The target was a DUF59 domain-containing protein from Chloroflexota, possibly a single domain of it: MDRDQLQKDVIKRLQSVIDPETGVDIVRMRLIQDITIDDEGNICYVFKPSSPLCPIAVPLALSIMRAISEVPGIMRQKIEVKEYSQAEALTELLQNLFKI

The starting binder was a nanobody of 122 residues: QVQLQESGGGLVQAGGSLRLSCAVSGSSFSIYIMDWYRQAPGKQRELVASLFDDGGTNYADSVKGRFTITRDNAKNTVYLQMNSLKPEDTAVYYCHADAFASRGKITFYDYWGQGTQVTVSS

The two are predicted to dock like this:
Amino acid sequence: MDRDQLQKDVIKRLQSVIDPETGVDIVRMRLIQDITIDDEGNICYVFKPSSPLCPIAVPLALSIMRAISEVPGIMRQKIEVKEYSQAEALTELLQNLFKI
Amino acid sequence: QVQLQESGGGLVQAGGSLRLSCAVSGSSFSIYIMDWYRQAPGKQRELVASLFDDGGTNYADSVKGRFTITRDNAKNTVYLQMNSLKPEDTAVYYCHADAFASRGKITFYDYWGQGTQVTVSS
Repeated sequence: MDRDQLQKDVIKRLQSVIDPETGVDIVRMRLIQDITIDDEGNICYVFKPSSPLCPIAVPLALSIMRAISEVPGIMRQKIEVKEYSQAEALTELLQNLFKI
Repeated sequence: QVQLQESGGGLVQAGGSLRLSCAVSGSSFSIYIMDWYRQAPGKQRELVASLFDDGGTNYADSVKGRFTITRDNAKNTVYLQMNSLKPEDTAVYYCHADAFASRGKITFYDYWGQGTQVTVSS
């Protein structure tokens, strides 16, 4: 596996995820942080909604996880939500929905 | 670290053309987008054009068909060709780079030029 190419592929795929309230992709908005990818295709990352009360945080997080799952070479993902009023609850929900 | 220097701004009559340049220097991080933004007095800065590392482009509706973003890899320079200029194109134009570096984790960086004034007279 070419980890450099996988990193580029992940970033490119995430750029296709558009925040519907701003019309801007989530990478530009810095909603995704602390991305790590190991040699086995396991990805970890942080999702920071644009505000603690972001009304679209759940559907946006689901779109992010789906986009990452579609990148060839990604085997498992672990999302952590931060700076959101329901961060722990959403983190647990999302980690239970996708194989982590 | 990446440094961006814009040039090519100036005064031009409506209907005219101008080419902005953005010279890129410094450490080679993985730059994955080069952009042009603009800011008119009293307005928010707006995205004008983007050039992705795979060669794809995107344009604001207000400039589509009139502006073209390109790159010269030999000169490490990004251009904005502006044709059919209108007074509403008057603004300070900024070069911007989205980049990342990987040191165990991927970290994103923004780099901005200082801006170049474009003034379109009627």

Residues are numbered sequentially along each chain, not by an antibody scheme. Every structure and outcome here came from computation, not measurement.

The site combined a hydrophobic patch, the target's I11, V27 and I35, with polar and charged neighbors. The binder's CDR3 loop covered the patch with F100, I106 and F108, joined by Y32 from CDR1. Salt bridges linked binder D35 to target R28, binder D54 to target K12, binder D98 and D110 to target R30, and binder K105 to target D34.

Trial 1 swapped F to W at position 108 of the binder, and predicted affinity fell sharply. F108 had rested against the target's I11, V27, R30 and I35, but the variant could not be placed reliably. The larger ring may have been hard to accommodate in this sequence, though no contacts were available to show why.

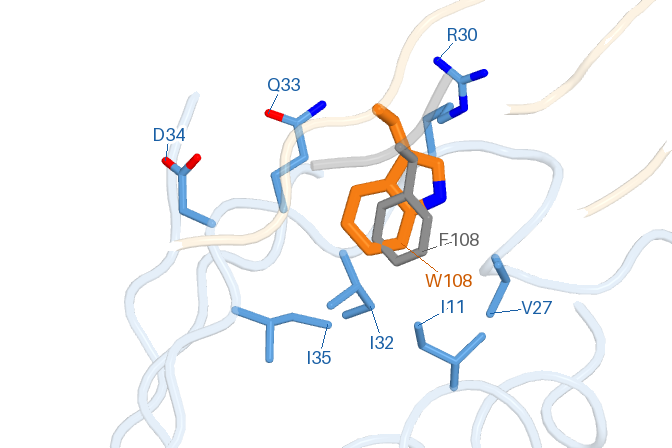
F to W at position 108, with the old side chain gray, the new one orange and target residues, including I11, V27, R30 and I35, blue. Here and below, any dashes link polar atoms that lie close in one sampled model; some don't hold up in repeat predictions, and the text doesn't count them.

Trial 2 combined F to S at position 100 with F to R at position 108, and was predicted to bind far worse than the start. Both rings had touched the target's I11, and no dependable binding arrangement emerged without them. Polar replacements probably suited the patch poorly, but neither could be blamed alone.

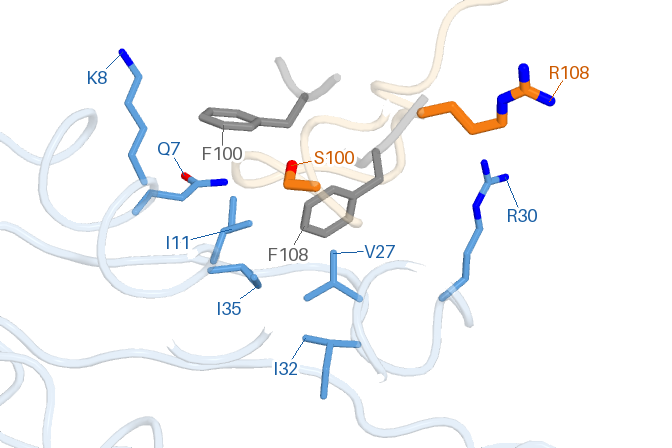
F to S at position 100 and F to R at position 108, near target Q7, I11, V27 and I35.

Trial 3 paired S to T at position 102 with F to D at position 108, and was computed to be highly unfavorable. S102 had hydrogen-bonded to the target's Q7; the new contacts were uncertain. A carboxylate on the hydrophobic patch seemed the likelier problem, although the swaps were not separated.

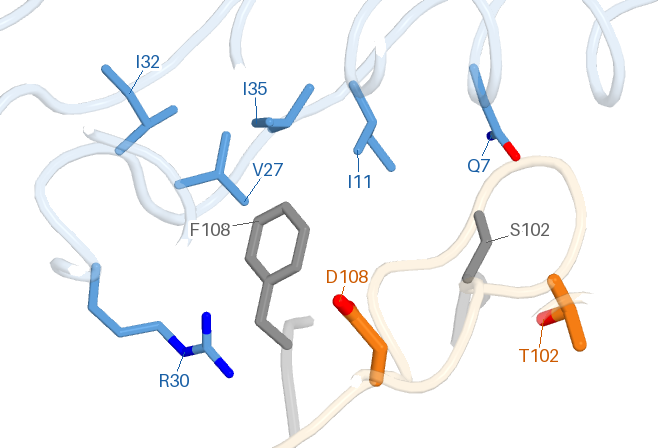
S to T at position 102 and F to D at position 108, laid onto the earlier pose beside target Q7, I11, V27 and I35.

Trial 4 changed F to Y at position 100, and predicted binding was stronger. Tyrosine kept the aromatic contact with the target's I11, while binder D54 gained packing against target K12. The added hydroxyl had no evident partner, so the gain was only partly explained. This became the best design so far.

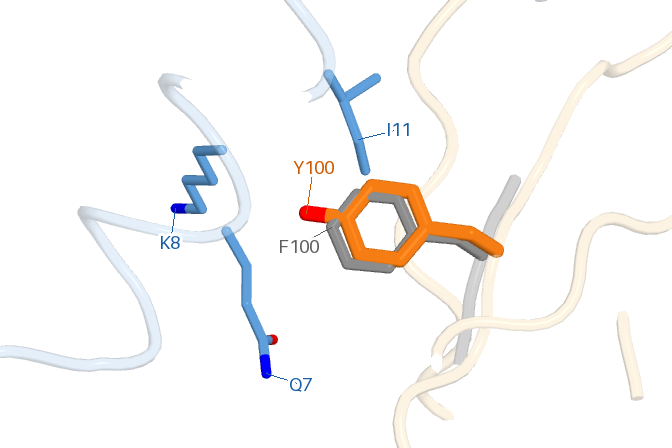
F to Y at position 100, beside target Q7, K8 and I11.

Trial 5, Y to D at position 100, was predicted to destabilize the complex severely. The ring against the target's I11 was gone, and the binder's placement became uncertain. Short, charged aspartate was presumably a poor cover for an isoleucine.

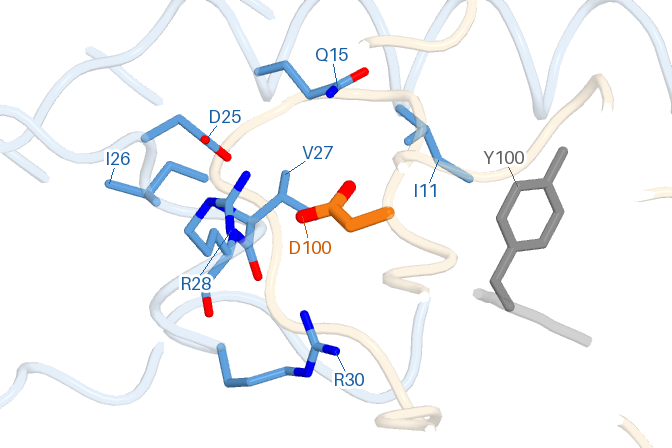
Y to D at position 100, overlaid on the earlier pose with target I11, Q15, V27 and R30.

Trial 6 swapped I to V at position 106 and left predicted affinity about the same. Valine, one carbon smaller, lost contact with the target's I11 but still met Q7 and I35 and kept the backbone-to-backbone hydrogen bond with I35. The extra reach appeared dispensable, but I106 stayed.

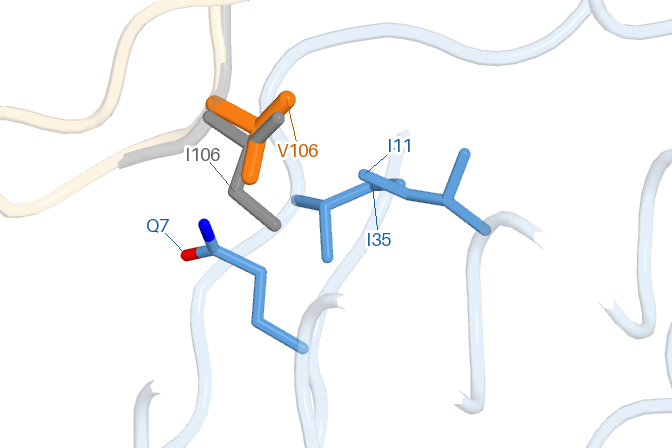
I to V at position 106, with target Q7, I11 and I35.

Trial 7 changed Y to I at position 32 in CDR1, and predicted affinity rose. In the best design so far, Y32 had lain against the target's Q15 and V27 and hydrogen-bonded to R30. Isoleucine exchanged these for contact with the target's I11, suggesting that compact hydrophobic packing was worth more here than the hydrogen bond. The swap was carried forward with Y100.

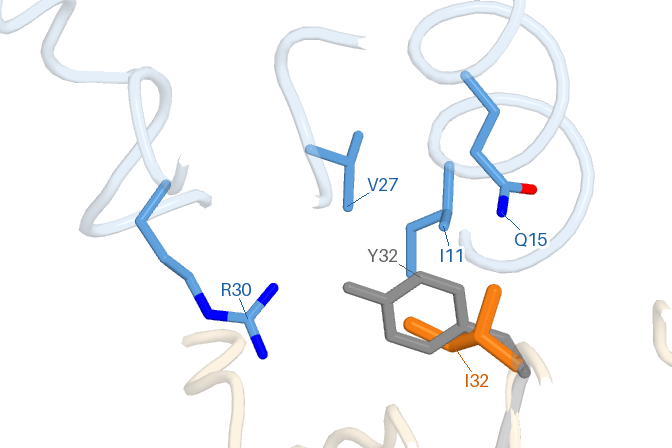
Y to I at position 32, among target I11, Q15, V27 and R30.

Trial 8, G to A at position 104 in CDR3, was computed to be neutral. Glycine had grazed the target's T36, and alanine only brushed T36 and I35. Binder K105 gained packing against target T36 but lost its salt bridge to D34, perhaps an even trade. G104 was retained.

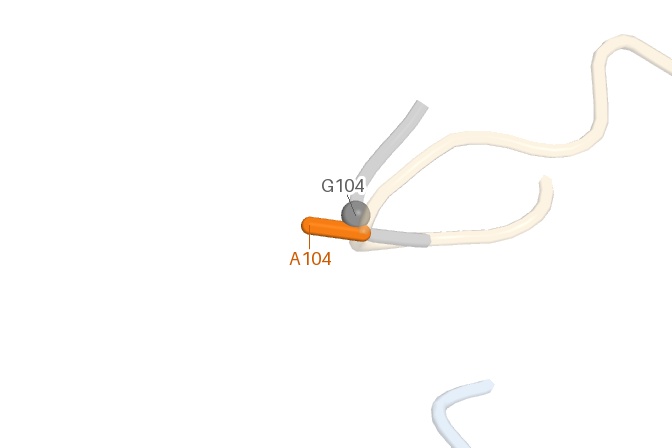
G to A at position 104, with no target residue close enough to draw.

Trial 9 swapped D to E at position 35 in CDR1, and predicted binding was weaker. Aspartate had formed a salt bridge with the target's R28, which glutamate scarcely contacted. Since the charge was unchanged, the extra length probably misplaced the carboxylate.

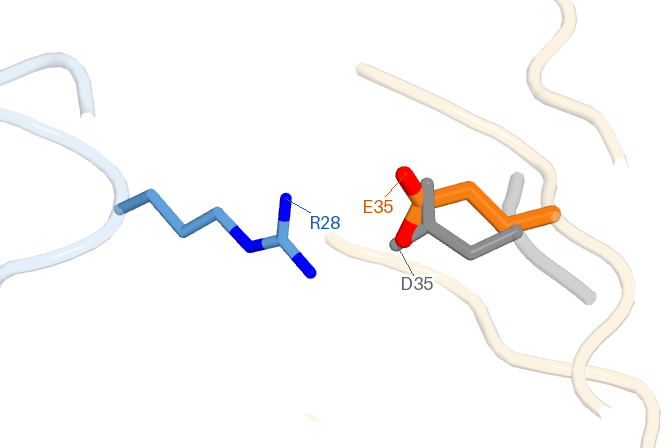
D to E at position 35, beside target R28.

Trial 10 tried D to S at position 35 and was also predicted to bind worse. Serine hydrogen-bonded to the target's R28, and binder S50 gained a hydrogen bond to it too. These neutral partners apparently could not replace the salt bridge, and D35 remained.

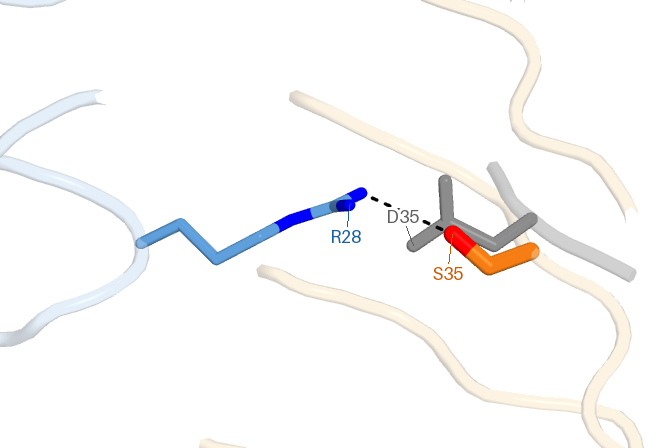
D to S at position 35, beside target R28.

Trial 11 changed F to L at position 108, and predicted affinity dropped steeply. The ring's contacts with the target's I11, V27, R30 and I35 gave way to an uncertain binding arrangement. Leucine is hydrophobic too, so the position seemed to need a broad, flat aromatic surface.

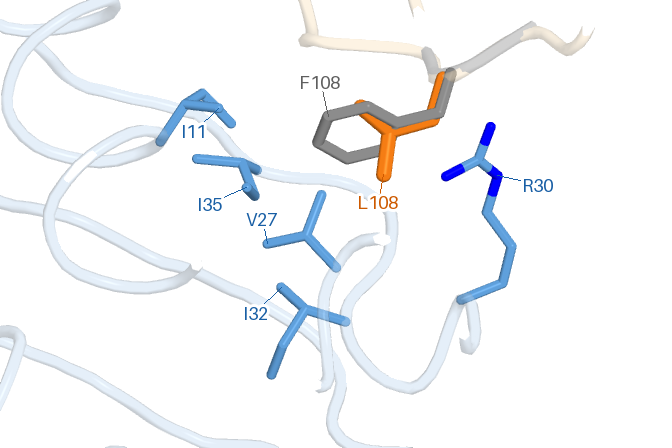
F to L at position 108, with target I11, V27, R30, I32 and I35.

Trial 12 combined I to V at position 33 with F to W at position 108, and was predicted to stabilize the complex greatly. W108 kept the packing against the target's I11, V27, R30 and I35 and added a hydrogen bond to the backbone of target I32, which an indole NH can donate and phenylalanine cannot. In CDR1, V33 only skimmed the target's Q15 and R28, as I33 had. In CDR2, S50 gained a hydrogen bond to target R28, and F52 settled against target Q15.

Both swaps entered the best design so far. Tryptophan had fared badly in trial 1, so its effect depended on the surrounding sequence. The binder now also differed at positions 32, 33 and 100, and no variant isolated which of these mattered.

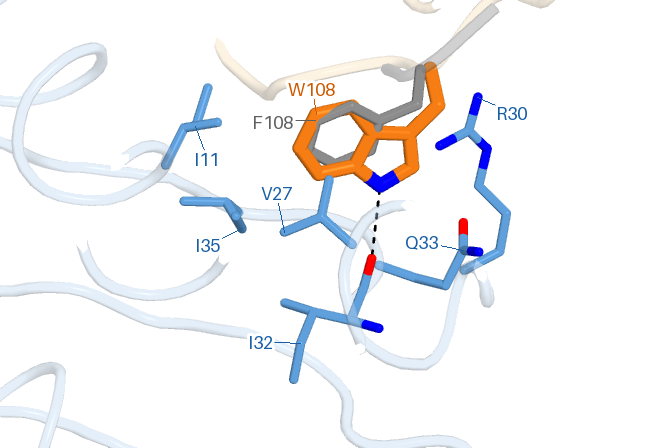
F to W at position 108, with target I11, V27, R30, I32 and I35.

Trial 13 repeated D to E at position 35 in this new background, where it was computed to be strongly unfavorable. This time glutamate kept the salt bridge to the target's R28, so the contacts did not explain the loss. The longer side chain may have reached its partner only with strain.

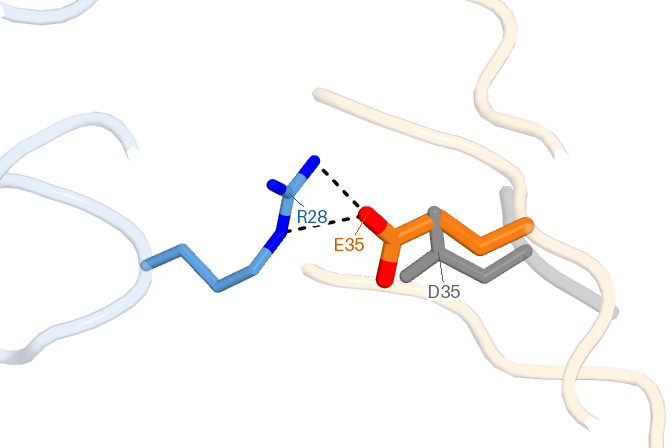
D to E at position 35, next to target R28.

Trial 14 swapped Y to R at position 100, and predicted binding was far weaker. The ring that had covered the target's I11 was lost, and no trustworthy placement was found. Along with the aspartate result, this suggested that the position preferred an aromatic ring to either charge.

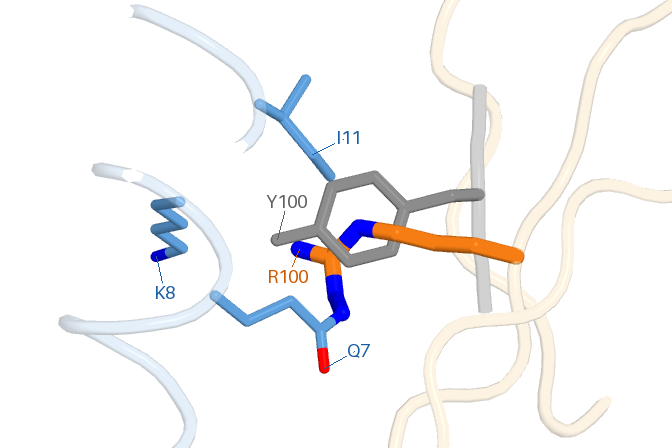
Y to R at position 100, near target Q7, K8 and I11.

Trial 15, K to R at position 105 in CDR3, made no appreciable difference to predicted affinity. Arginine lay against the target's D34 and formed a salt bridge with it, just as lysine had. Either positive side chain seemed adequate, and K105 stayed.

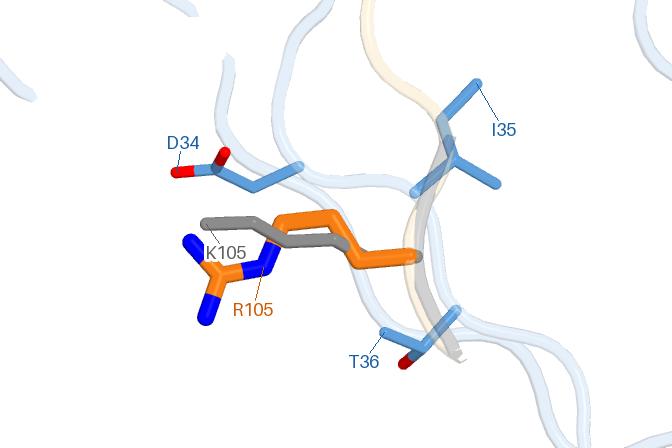
K to R at position 105, with target D34, I35 and T36.

Trial 16 changed I to E at position 32 of the binder and was predicted to bind much worse. Isoleucine had leaned on the target's I11, whereas the glutamate variant had no reliable fit. Burying a charge beside the hydrophobic patch was probably costly.

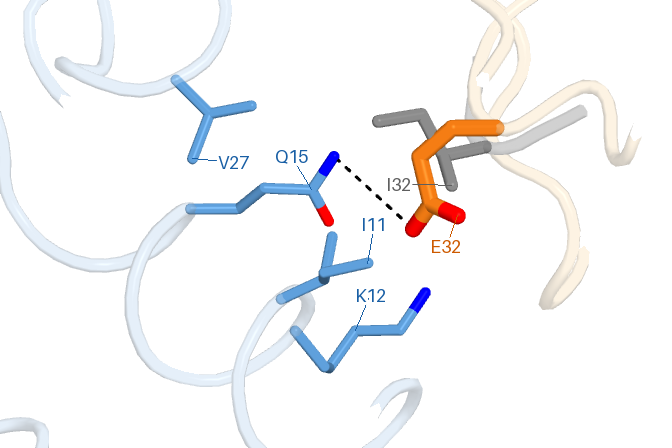
I to E at position 32, among target I11, K12, Q15 and V27.

Trial 17 swapped W to S at position 108, and predicted affinity fell a long way. Tryptophan had spanned the target's hydrophobic patch and bonded to the backbone of target I32; with serine, the interface could not be modelled with confidence. So small a side chain presumably left the patch uncovered.

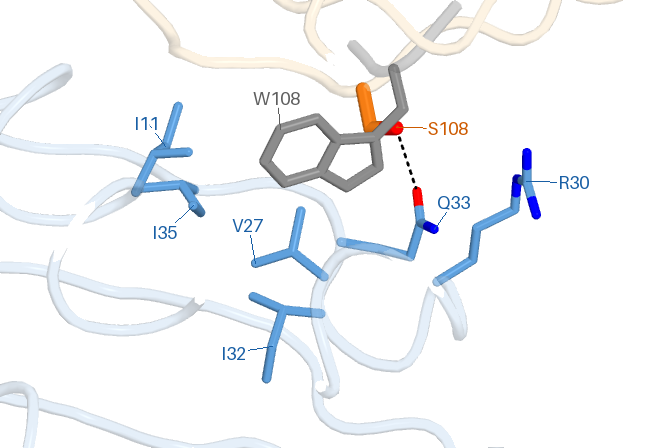
W to S at position 108, with target I11, V27, R30, I32 and I35.

Trial 18, D to G at position 53 in CDR2, was predicted to destabilize the complex greatly. D53 had made only a glancing contact with the target's K12, yet the variant's placement was unreliable. The contacts did not account for this, though glycine may have loosened the loop carrying binder F52 and D54.

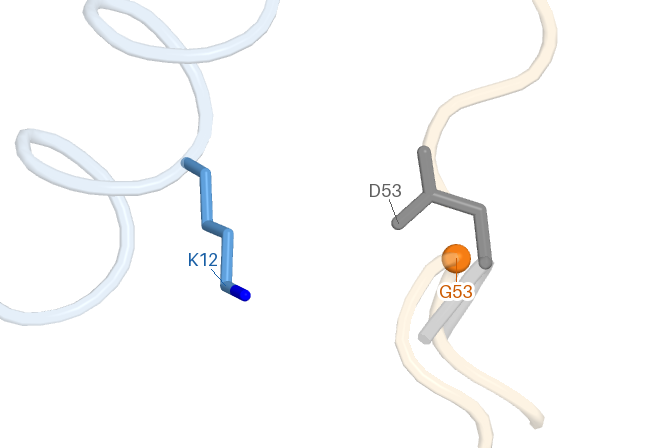
D to G at position 53, near target K12.

The best design overall came from trial 12. It carried Y to I at position 32, I to V at position 33, F to Y at position 100 and F to W at position 108. It had a confidently modelled interface and was predicted to bind far better than the start.

Its sequence was: QVQLQESGGGLVQAGGSLRLSCAVSGSSFSIIVMDWYRQAPGKQRELVASLFDDGGTNYADSVKGRFTITRDNAKNTVYLQMNSLKPEDTAVYYCHADAYASRGKITWYDYWGQGTQVTVSS

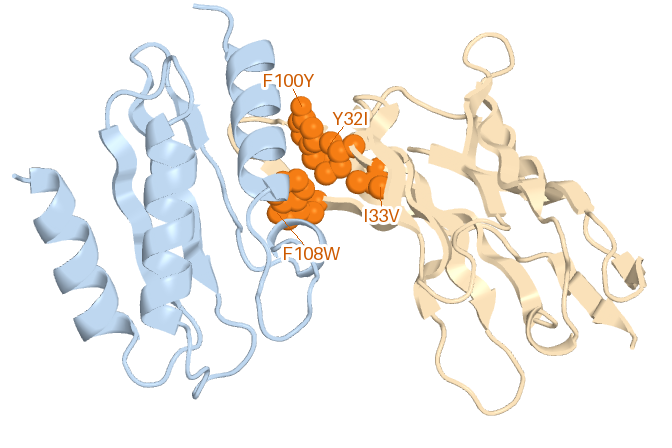
The whole final complex, with the target pale blue, the binder pale orange and the side chains that differ from the start as orange spheres.

Against this target, the predictions favored a binder that covered the I11, V27 and I35 patch with aromatic and aliphatic side chains. Binder position 108 needed a large ring, and the best design used tryptophan, with its bond to the target's backbone, though this succeeded only in a binder that also carried I32, V33 and Y100. Position 100 favored an aromatic residue, tyrosine over phenylalanine, and position 32 favored isoleucine. Position 106 accepted isoleucine or valine, both of which kept the backbone pairing with target I35.

Around the patch, the predictions favored matching charges: aspartate specifically at binder position 35 for target R28, and lysine or arginine at 105 for target D34. Binder D54 paired with target K12, and binder D98 and D110 with target R30, although these were never varied. The changes to avoid, by these predictions, were charged residues at binder positions 32 and 100, non-aromatic residues at 108, a longer or neutral side chain at 35, and glycine at 53.